Scientist: The target is the putative phosphinothricin acetyltransferase YwnH: MTQITVRPGGEGDLRQTLDLLNEIIAIGGTTAITKPLTRKDLGGWLMADPGKAIWHIAEDSDGNLLGFQWIGPWGDLPPEACEIGTFVKSGRTGLGIGSKLFEATKPAARGMGYNWIDAEIRADNTSGLAYYQSRGFEQYKRKENITLDDGSIVAKCVKRFNL

The starting minibinder is: MSPKEALELAISILKKHKAGELPPYSKETYRKIADIARNFEAKYDEEGDNELYELAHQLKKLAVSNANQ

Co-folded model of the target and the binder:
């Protein structure tokens, strides 16, 4: 019944995207982000590097935001790699939203000239680990003793997808 | 006409389209309206005008819904 449409995100999408992200942060237990972002933080993250970063949103047939996915330069990654973040509205994770987002993100990453995509996933985020494995990401590293902004300590599984 | 009045009028018209009370536009026209509404969402969000933002957002959703009807 519900048709899912994916398109690149823009400035007009920032407020709804921020609300979704901060809802996910408040629930906790998935993202390594533990404190809410401001609109300025989100815009500065998602839109800072045109040509090297892009984000896509998923909407239902009524224009309600269902999720988003971002890629771009991150941390100490080499220039041929991008990082990925995937965020799906709670209660909507079984509807193929993440898969449709990746169907748009993968060719975009190739078009930007990236050779592979890096994903860092909290080791206790079982659904996130399953998602990236189902997309063909394979683990290549594990990071221990990562202190998050709320002071909690987690491990991260680090996976990659070769474009 | 003020920006508020213009957005309210557009919203009223698209509600009538959805209810079958007026002849519909083409799907392409609704998609163009959605694009225009997204530009207003961006503008009023940046300006901090929450009232006009919410109207632009409502217009965008109505346009998307009519396009997919």
């Amino acid at each position: 019944m519900t048709q899912i449409t994916v398109r690149p995100g823009g400035e007009g999408d920032l407020r709804q995207t921020l609300d979704l992200l901060n809802e996910i942060i408040a629930i906790g237990g998935t993202t390594a982000i533990t404190k809410p972002l401001t609109r300025k933080d989100l815009g500065g993250w998602l839109m800072a590097d045109p040509g090297k970063a892009i984000w896509h949103i998923a909407e239902d047939s009524d224009g309600n935001l269902l999720g988003f996915q971002w890629i771009g330069p991150w941390g100490d990654l080499p220039p041929e790699a991008c990082e990925i973040g995937t965020f799906v509205k709670s209660g909507r994770t079984g509807l193929g939203i993440g898969s449709k987002l990746f169907e748009a993100t993968k060719p975009a990453a190739r078009g930007m000239g990236y050779n592979w995509i890096d994903a860092e996933i909290r080791a206790d985020n079982t659904s996130g680990l399953a998602y990236y494995q189902s997309r063909g990401f394979e683990q290549y590293k594990r990071k221990e003793n990562i202190t998050l902004d709320d002071g909690s300590i987690v491990a991260k599984c680090v996976k990659r997808f070769n474009l | 006409m003020s920006p508020k009045e213009a957005l309210e009028l557009a919203i009223s018209i698209l509600k009538k389209h959805k209810a079958g009370e007026l002849p519909p536009y083409s799907k392409e026209t609704y998609r163009k309206i959605a694009d225009i509404a997204r530009n207003f969402e961006a503008k009023y969000d940046e300006e901090g005008d929450n009232e006009l933002y919410e109207l632009a957002h409502q217009l965008k959703k109505l346009a998307v819904s009519n396009a997919n009807q």

All structures and binding changes here are computed predictions, not measurements.

Might a binder with A42→Y in helix 2, plus N50→D and N68→Q in helix 3, be expected to bind more poorly?

Colleague: Yes, poorer binding is expected. Originally, A42 rests against target E11, while N50 and N68 hydrogen-bond to target R15 and the S61 backbone. The variant cannot be placed reliably, so no single substitution can be blamed.

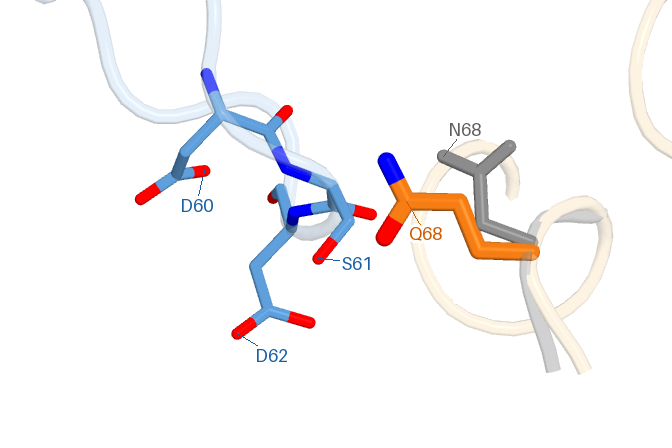
N68→Q near target D60, S61 and D62, overlaid on the earlier pose, with the old side chain gray, the new one orange and target residues blue. Dashes in these pictures mark polar contacts in a single prediction; the text follows the consensus of the predictions, so the two can differ.

Scientist: Is the H57→T variant, in helix 3, a stronger or weaker binder than the start?

Colleague: A weaker one, by prediction. H57 lies against target Q16, which the shorter threonine may struggle to reach, though this variant's pose is uncertain.

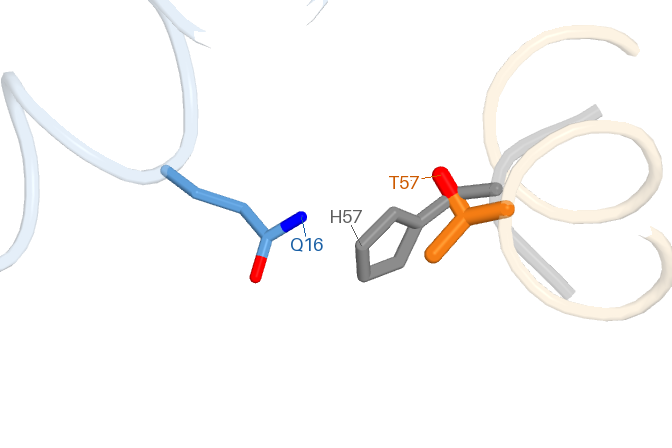
H57→T beside target Q16.

Scientist: True or false: K60→Y, also in helix 3, would outperform the start.

Colleague: True, by a large predicted margin, making it the best design so far. Lysine forms a salt bridge with target E59 but sits near the target's positive R7. Tyrosine hydrogen-bonds to both and packs against E59, so it probably suits this mixed-charge patch by engaging both without repulsion. Elsewhere, binder E46 gains a salt bridge to target R39, and binder R38 loses one to E59.

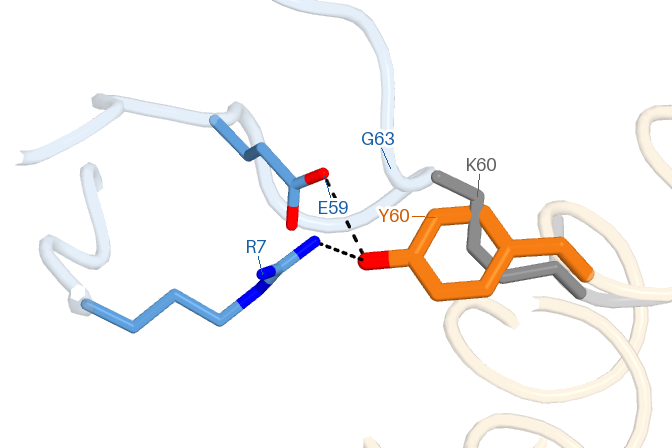
K60→Y with target R7, E59 and G63.

Scientist: Does adding Y53→W in helix 3 strengthen or weaken the complex?

Colleague: It weakens the modelled complex. Both rings lie against target R15, but tryptophan loses the hydrogen bond to target Q16. Salt bridges from binder D45 and E46 to target R15 and R39, respectively, also go, suggesting the larger ring disturbs its neighbours.

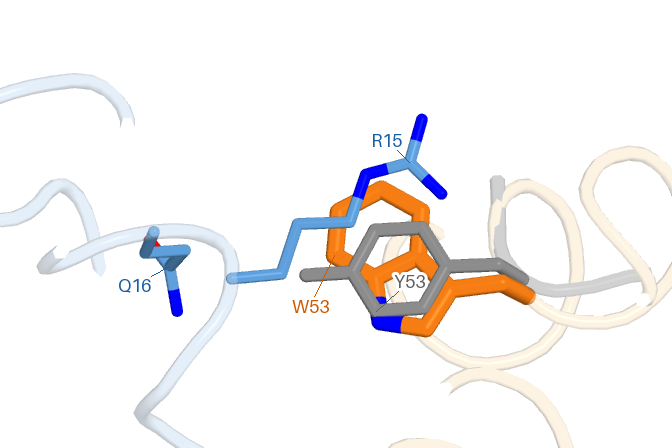
Y53→W with target R15 and Q16.

Scientist: Is binding better with R38→L and E41→Q in helix 2?

Colleague: No, it is predicted to be far worse. R38 packs against target R7 despite their like charges. In the variant, L38 meets target E11, Q41 hydrogen-bonds to the target's G12 backbone, and the binder sits differently, which obscures each substitution's part.

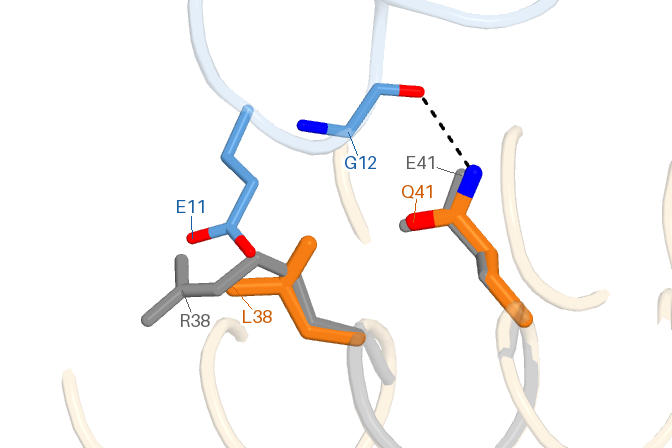
R38→L and E41→Q near target E11 and G12, with the old binder overlaid on the new pose.

Scientist: Should we expect poorer binding from Y25→F, in a loop, together with N50→D?

Colleague: No, better binding is expected, and both carry forward. Position 25 has no lasting contact either way. At 50, a hydrogen bond to target R15 becomes a salt bridge. That charge pairing is a plausible cause, although neither substitution is tried alone.

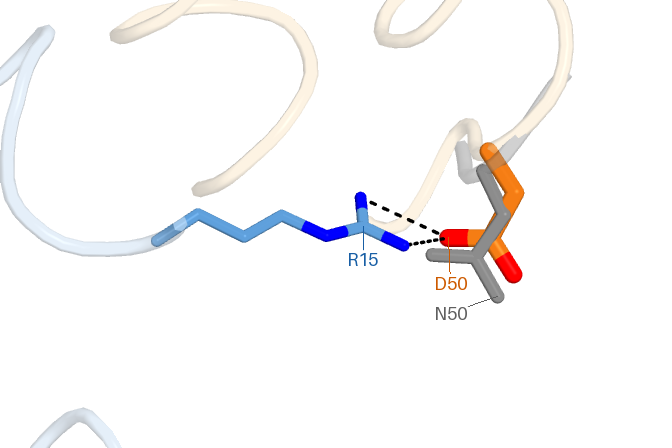
N50→D beside target R15.

Scientist: With E41→Q and Y60→K, is the binder stronger or weaker than the best design so far?

Colleague: Far weaker, the prediction says. Q41 adds a hydrogen bond to target Q16. K60 bonds to target E59 and the G63 backbone but again brings positive charge beside R7. Given the third round, losing the tyrosine is the likelier cause.

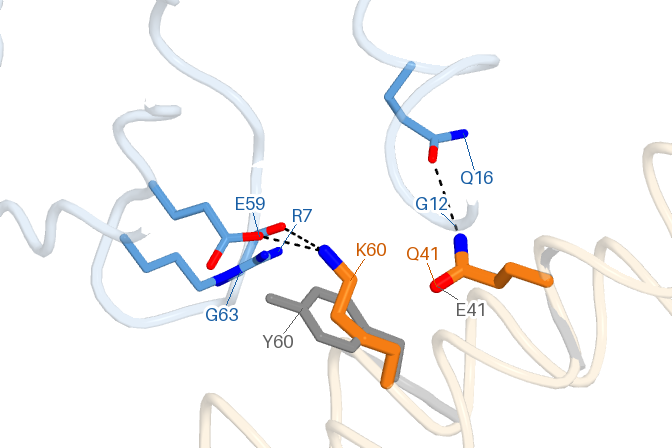
Y60→K and E41→Q with target R7, G12, Q16, E59 and G63.

Scientist: True or false: L9→K and I11→V in helix 1, with E41→M, would beat the best design so far.

Colleague: True, computed binding improves, and all three are kept. Neither helix 1 position steadily touches the target, and M41 only grazes target G12, where glutamate packed. The contacts don't explain this gain.

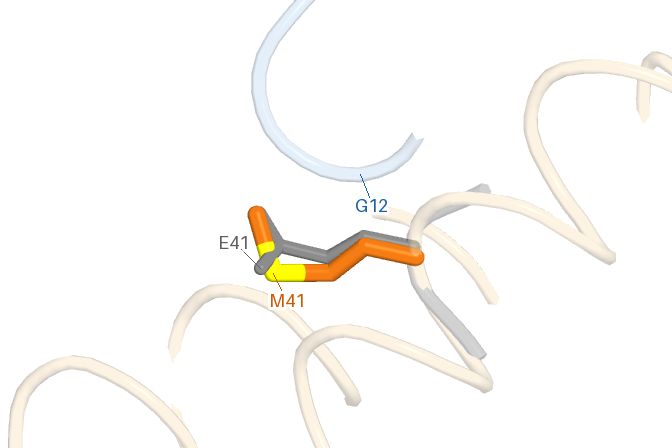
E41→M beside target G12.

Scientist: Do K18→Y, D45→S and H57→V, one in each helix, strengthen or weaken the complex?

Colleague: They are predicted to weaken it. D45 forms salt bridges with target R15 and R39, whereas serine offers only a hydrogen bond to R39. V57 scarcely reaches target Q16, binder Y53 loses its bond to Q16, and position 18 loses a faint contact with target D62. New contacts, including a salt bridge from binder E54 to R15, apparently don't compensate.

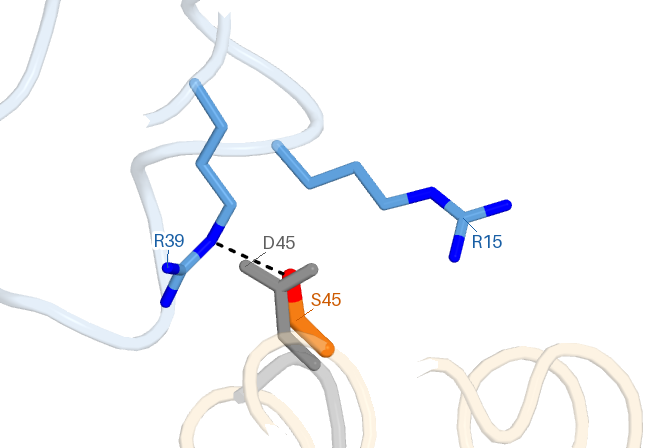
D45→S with target R15 and R39.

Scientist: Does the binder do better with K61→I and N68→L, late in helix 3?

Colleague: No, modelled binding is far worse. I61 keeps lysine's packing against target G63 and adds D62, which also gains a salt bridge from binder K18. L68 still touches target S61 but loses the hydrogen bond to its backbone. This polar loop may be a poor partner for greasy side chains.

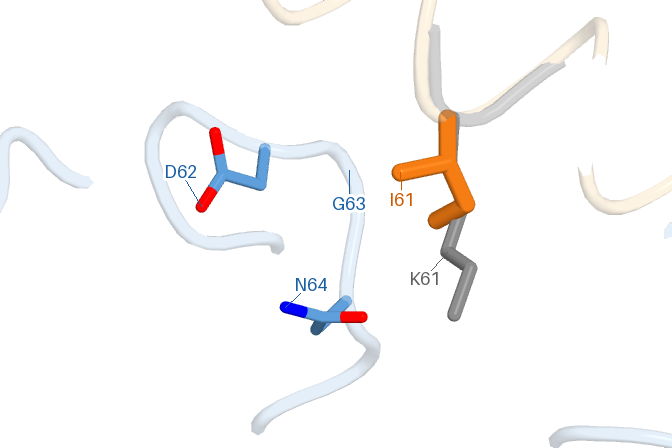
K61→I with target D62, G63 and N64.

Scientist: Might Y53→D bind more poorly?

Colleague: Yes, much poorer binding is expected. Aspartate gains a salt bridge to target R15 but loses tyrosine's hydrogen bond to target Q16. Binder E54 also pairs with R15, while binder D45 and D50 lose their bridges to it. The acids seem to compete for one arginine.

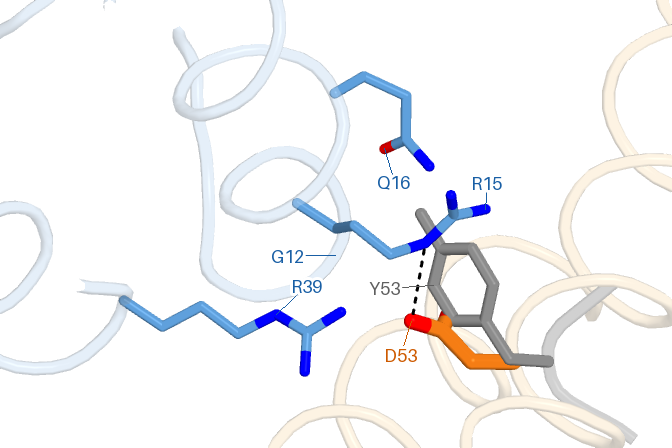
Y53→D with target G12, R15, Q16 and R39.

Scientist: Which describes A42→I with Y60→M, a stronger binder or a weaker one?

Colleague: A far weaker one, as computed. I42 extends alanine's packing from target E11 to G12. Methionine, however, loses tyrosine's hydrogen bonds to target R7 and E59 and merely brushes G63, while binder R38 comes off R7. Those losses probably matter, though I42 may contribute.

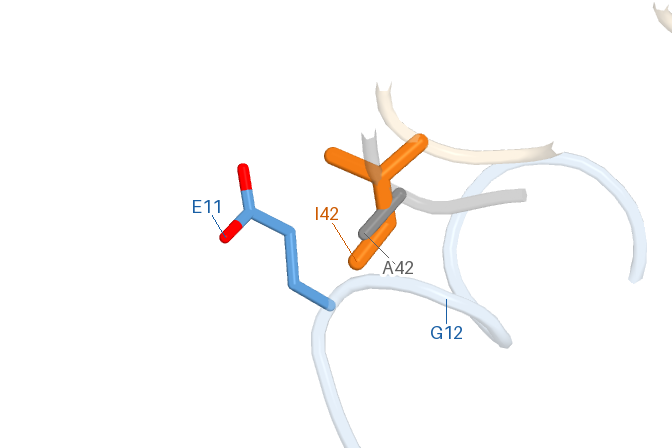
A42→I with target E11 and G12.

Scientist: True or false: D45→Y, Y53→H and H57→L together would outperform the best design so far.

Colleague: False, a tie is predicted, so they aren't adopted. Y45 trades salt bridges for added packing against target L14 and backbone-mediated hydrogen bonds with R39. H53 stays against target R15 without bonding to Q16, and L57 preserves packing against Q16. Gains and losses may cancel.

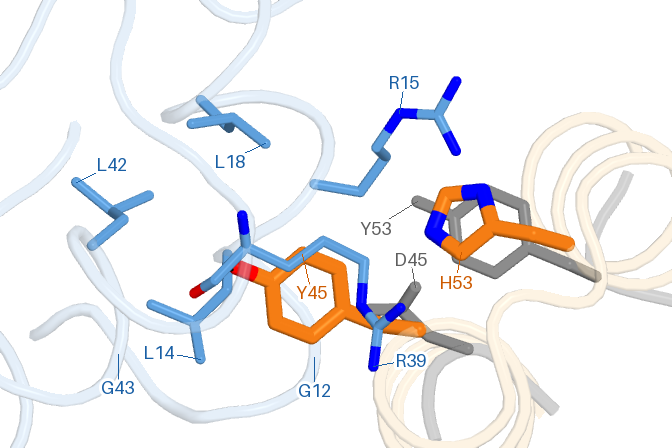
D45→Y and Y53→H with target residues including L14, R15 and R39.

Scientist: Does M41→I strengthen or weaken the complex?

Colleague: It weakens predicted binding. Isoleucine packs more fully against target G12, but binder Y53 loses its hydrogen bond to target Q16, and binder K61 shifts from target G63 to N64. The branched side chain may nudge the binder out of position.

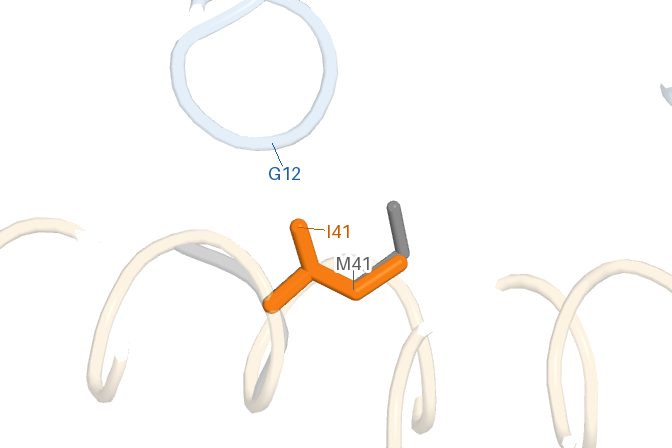
M41→I beside target G12.

Scientist: Is binding better with D45→Y alone?

Colleague: No, it is computed to be about the same, so D45 stays. Tyrosine lies against target L14, R15 and R39, and its backbone hydrogen-bonds to R39. Together with a new bridge from binder E54 to R15, that apparently offsets aspartate's lost salt bridges.

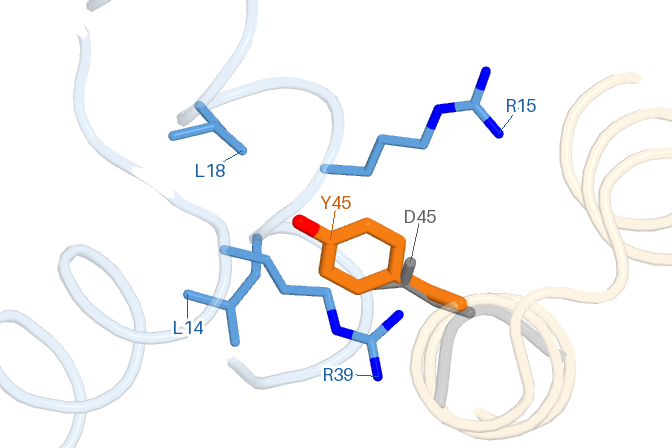
D45→Y with target L14, R15, L18 and R39.

Scientist: Would you expect K32→A, in helix 2, to bind more poorly?

Colleague: No, similar binding is expected, and it isn't kept. Neither side chain makes a persistent contact with the target.

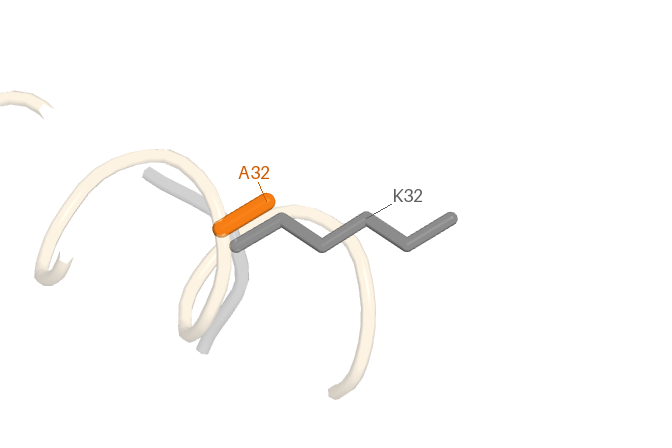
K32→A, with no target residue close enough to draw.

Scientist: Is the Y60→D variant stronger or weaker?

Colleague: Weaker, by prediction. The hydrogen bonds to target R7 and E59 vanish, and aspartate puts negative charge near E59. Recalling lysine, it seems that either charge here meets a repelling neighbour.

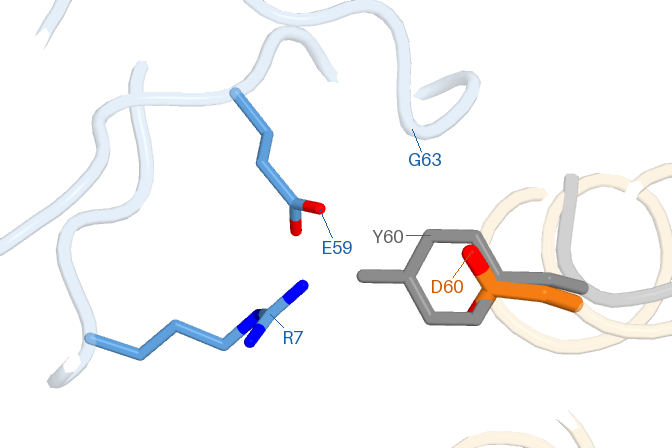
Y60→D with target R7, E59 and G63.

Scientist: True or false: D45→E would beat the best design so far.

Colleague: False, it is predicted to underperform. Glutamate retains the packing and salt bridges with target R15 and R39, so the contacts don't explain the drop. Its longer, more flexible chain might cost more to hold in place.

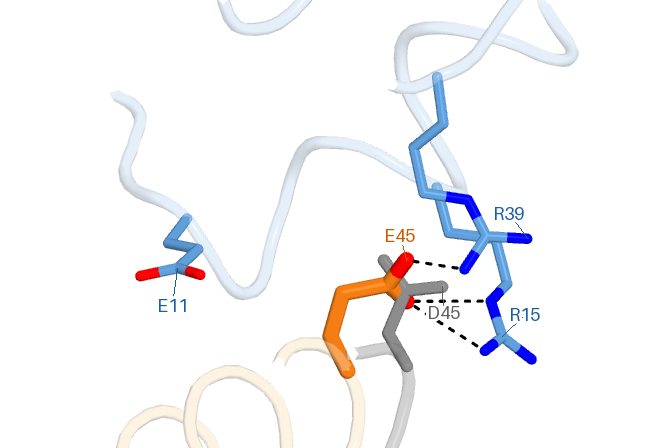
D45→E with target E11, R15 and R39.

Scientist: Does the binder bind better with D45→A and D50→T?

Colleague: No, worse in the model. A45 only rests against target R39, and T50 has no stable contact. Both positions lose their salt bridges, probably with too little packing to make up for it.

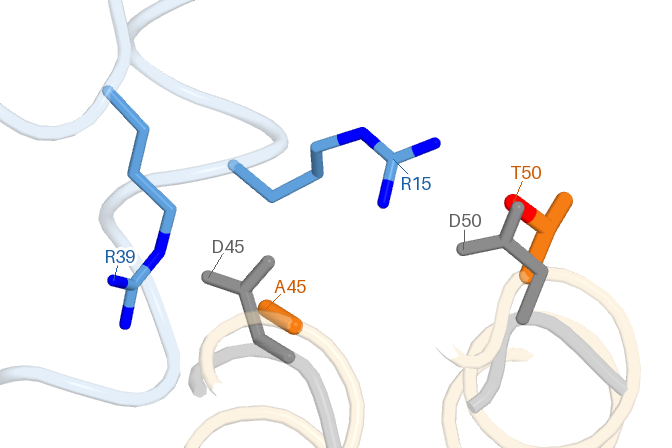
D45→A and D50→T with target R15 and R39.

Scientist: Which design is best overall?

Colleague: The one carrying L9→K, I11→V, Y25→F, E41→M, N50→D and K60→Y. It has a confidently modelled interface and is predicted to bind far better than the start. Its sequence is: MSPKEALEKAVSILKKHKAGELPPFSKETYRKIADIARNFMAKYDEEGDDELYELAHQLYKLAVSNANQ

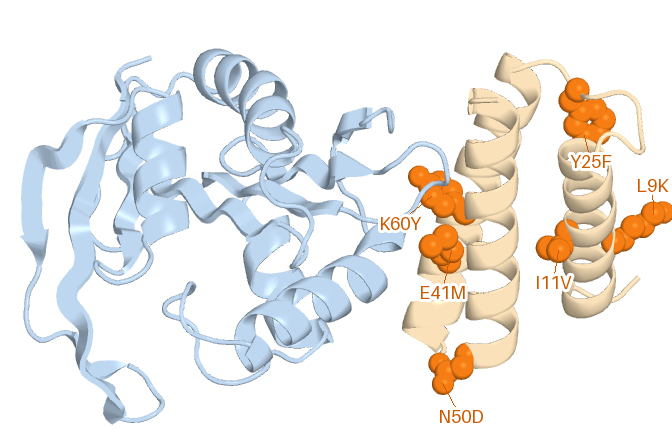
The final complex, with the target pale blue, the binder pale orange and side chains that differ from the start as orange spheres.

Scientist: What does this target want from a binder?

Colleague: The predictions favor an interface carried by binder helices 2 and 3. The clearest preference is tyrosine at 60, a neutral hydrogen-bonding ring that engages both target R7 and E59. Facing target R15 and R39, they favor aspartates at 45 and probably 50, though tyrosine serves equally at 45. Binder Y53 and H57 cover target R15 and Q16, while binder K61, V64, S65 and N68 meet the target's S61–G63 loop.

They disfavor lysine or aspartate at 60, tryptophan or aspartate at 53, glutamate at 45, threonine at 57 and isoleucine at 41. Combined substitutions also caution, less firmly, against replacing R38, enlarging A42, shrinking D45, or making both 61 and 68 hydrophobic.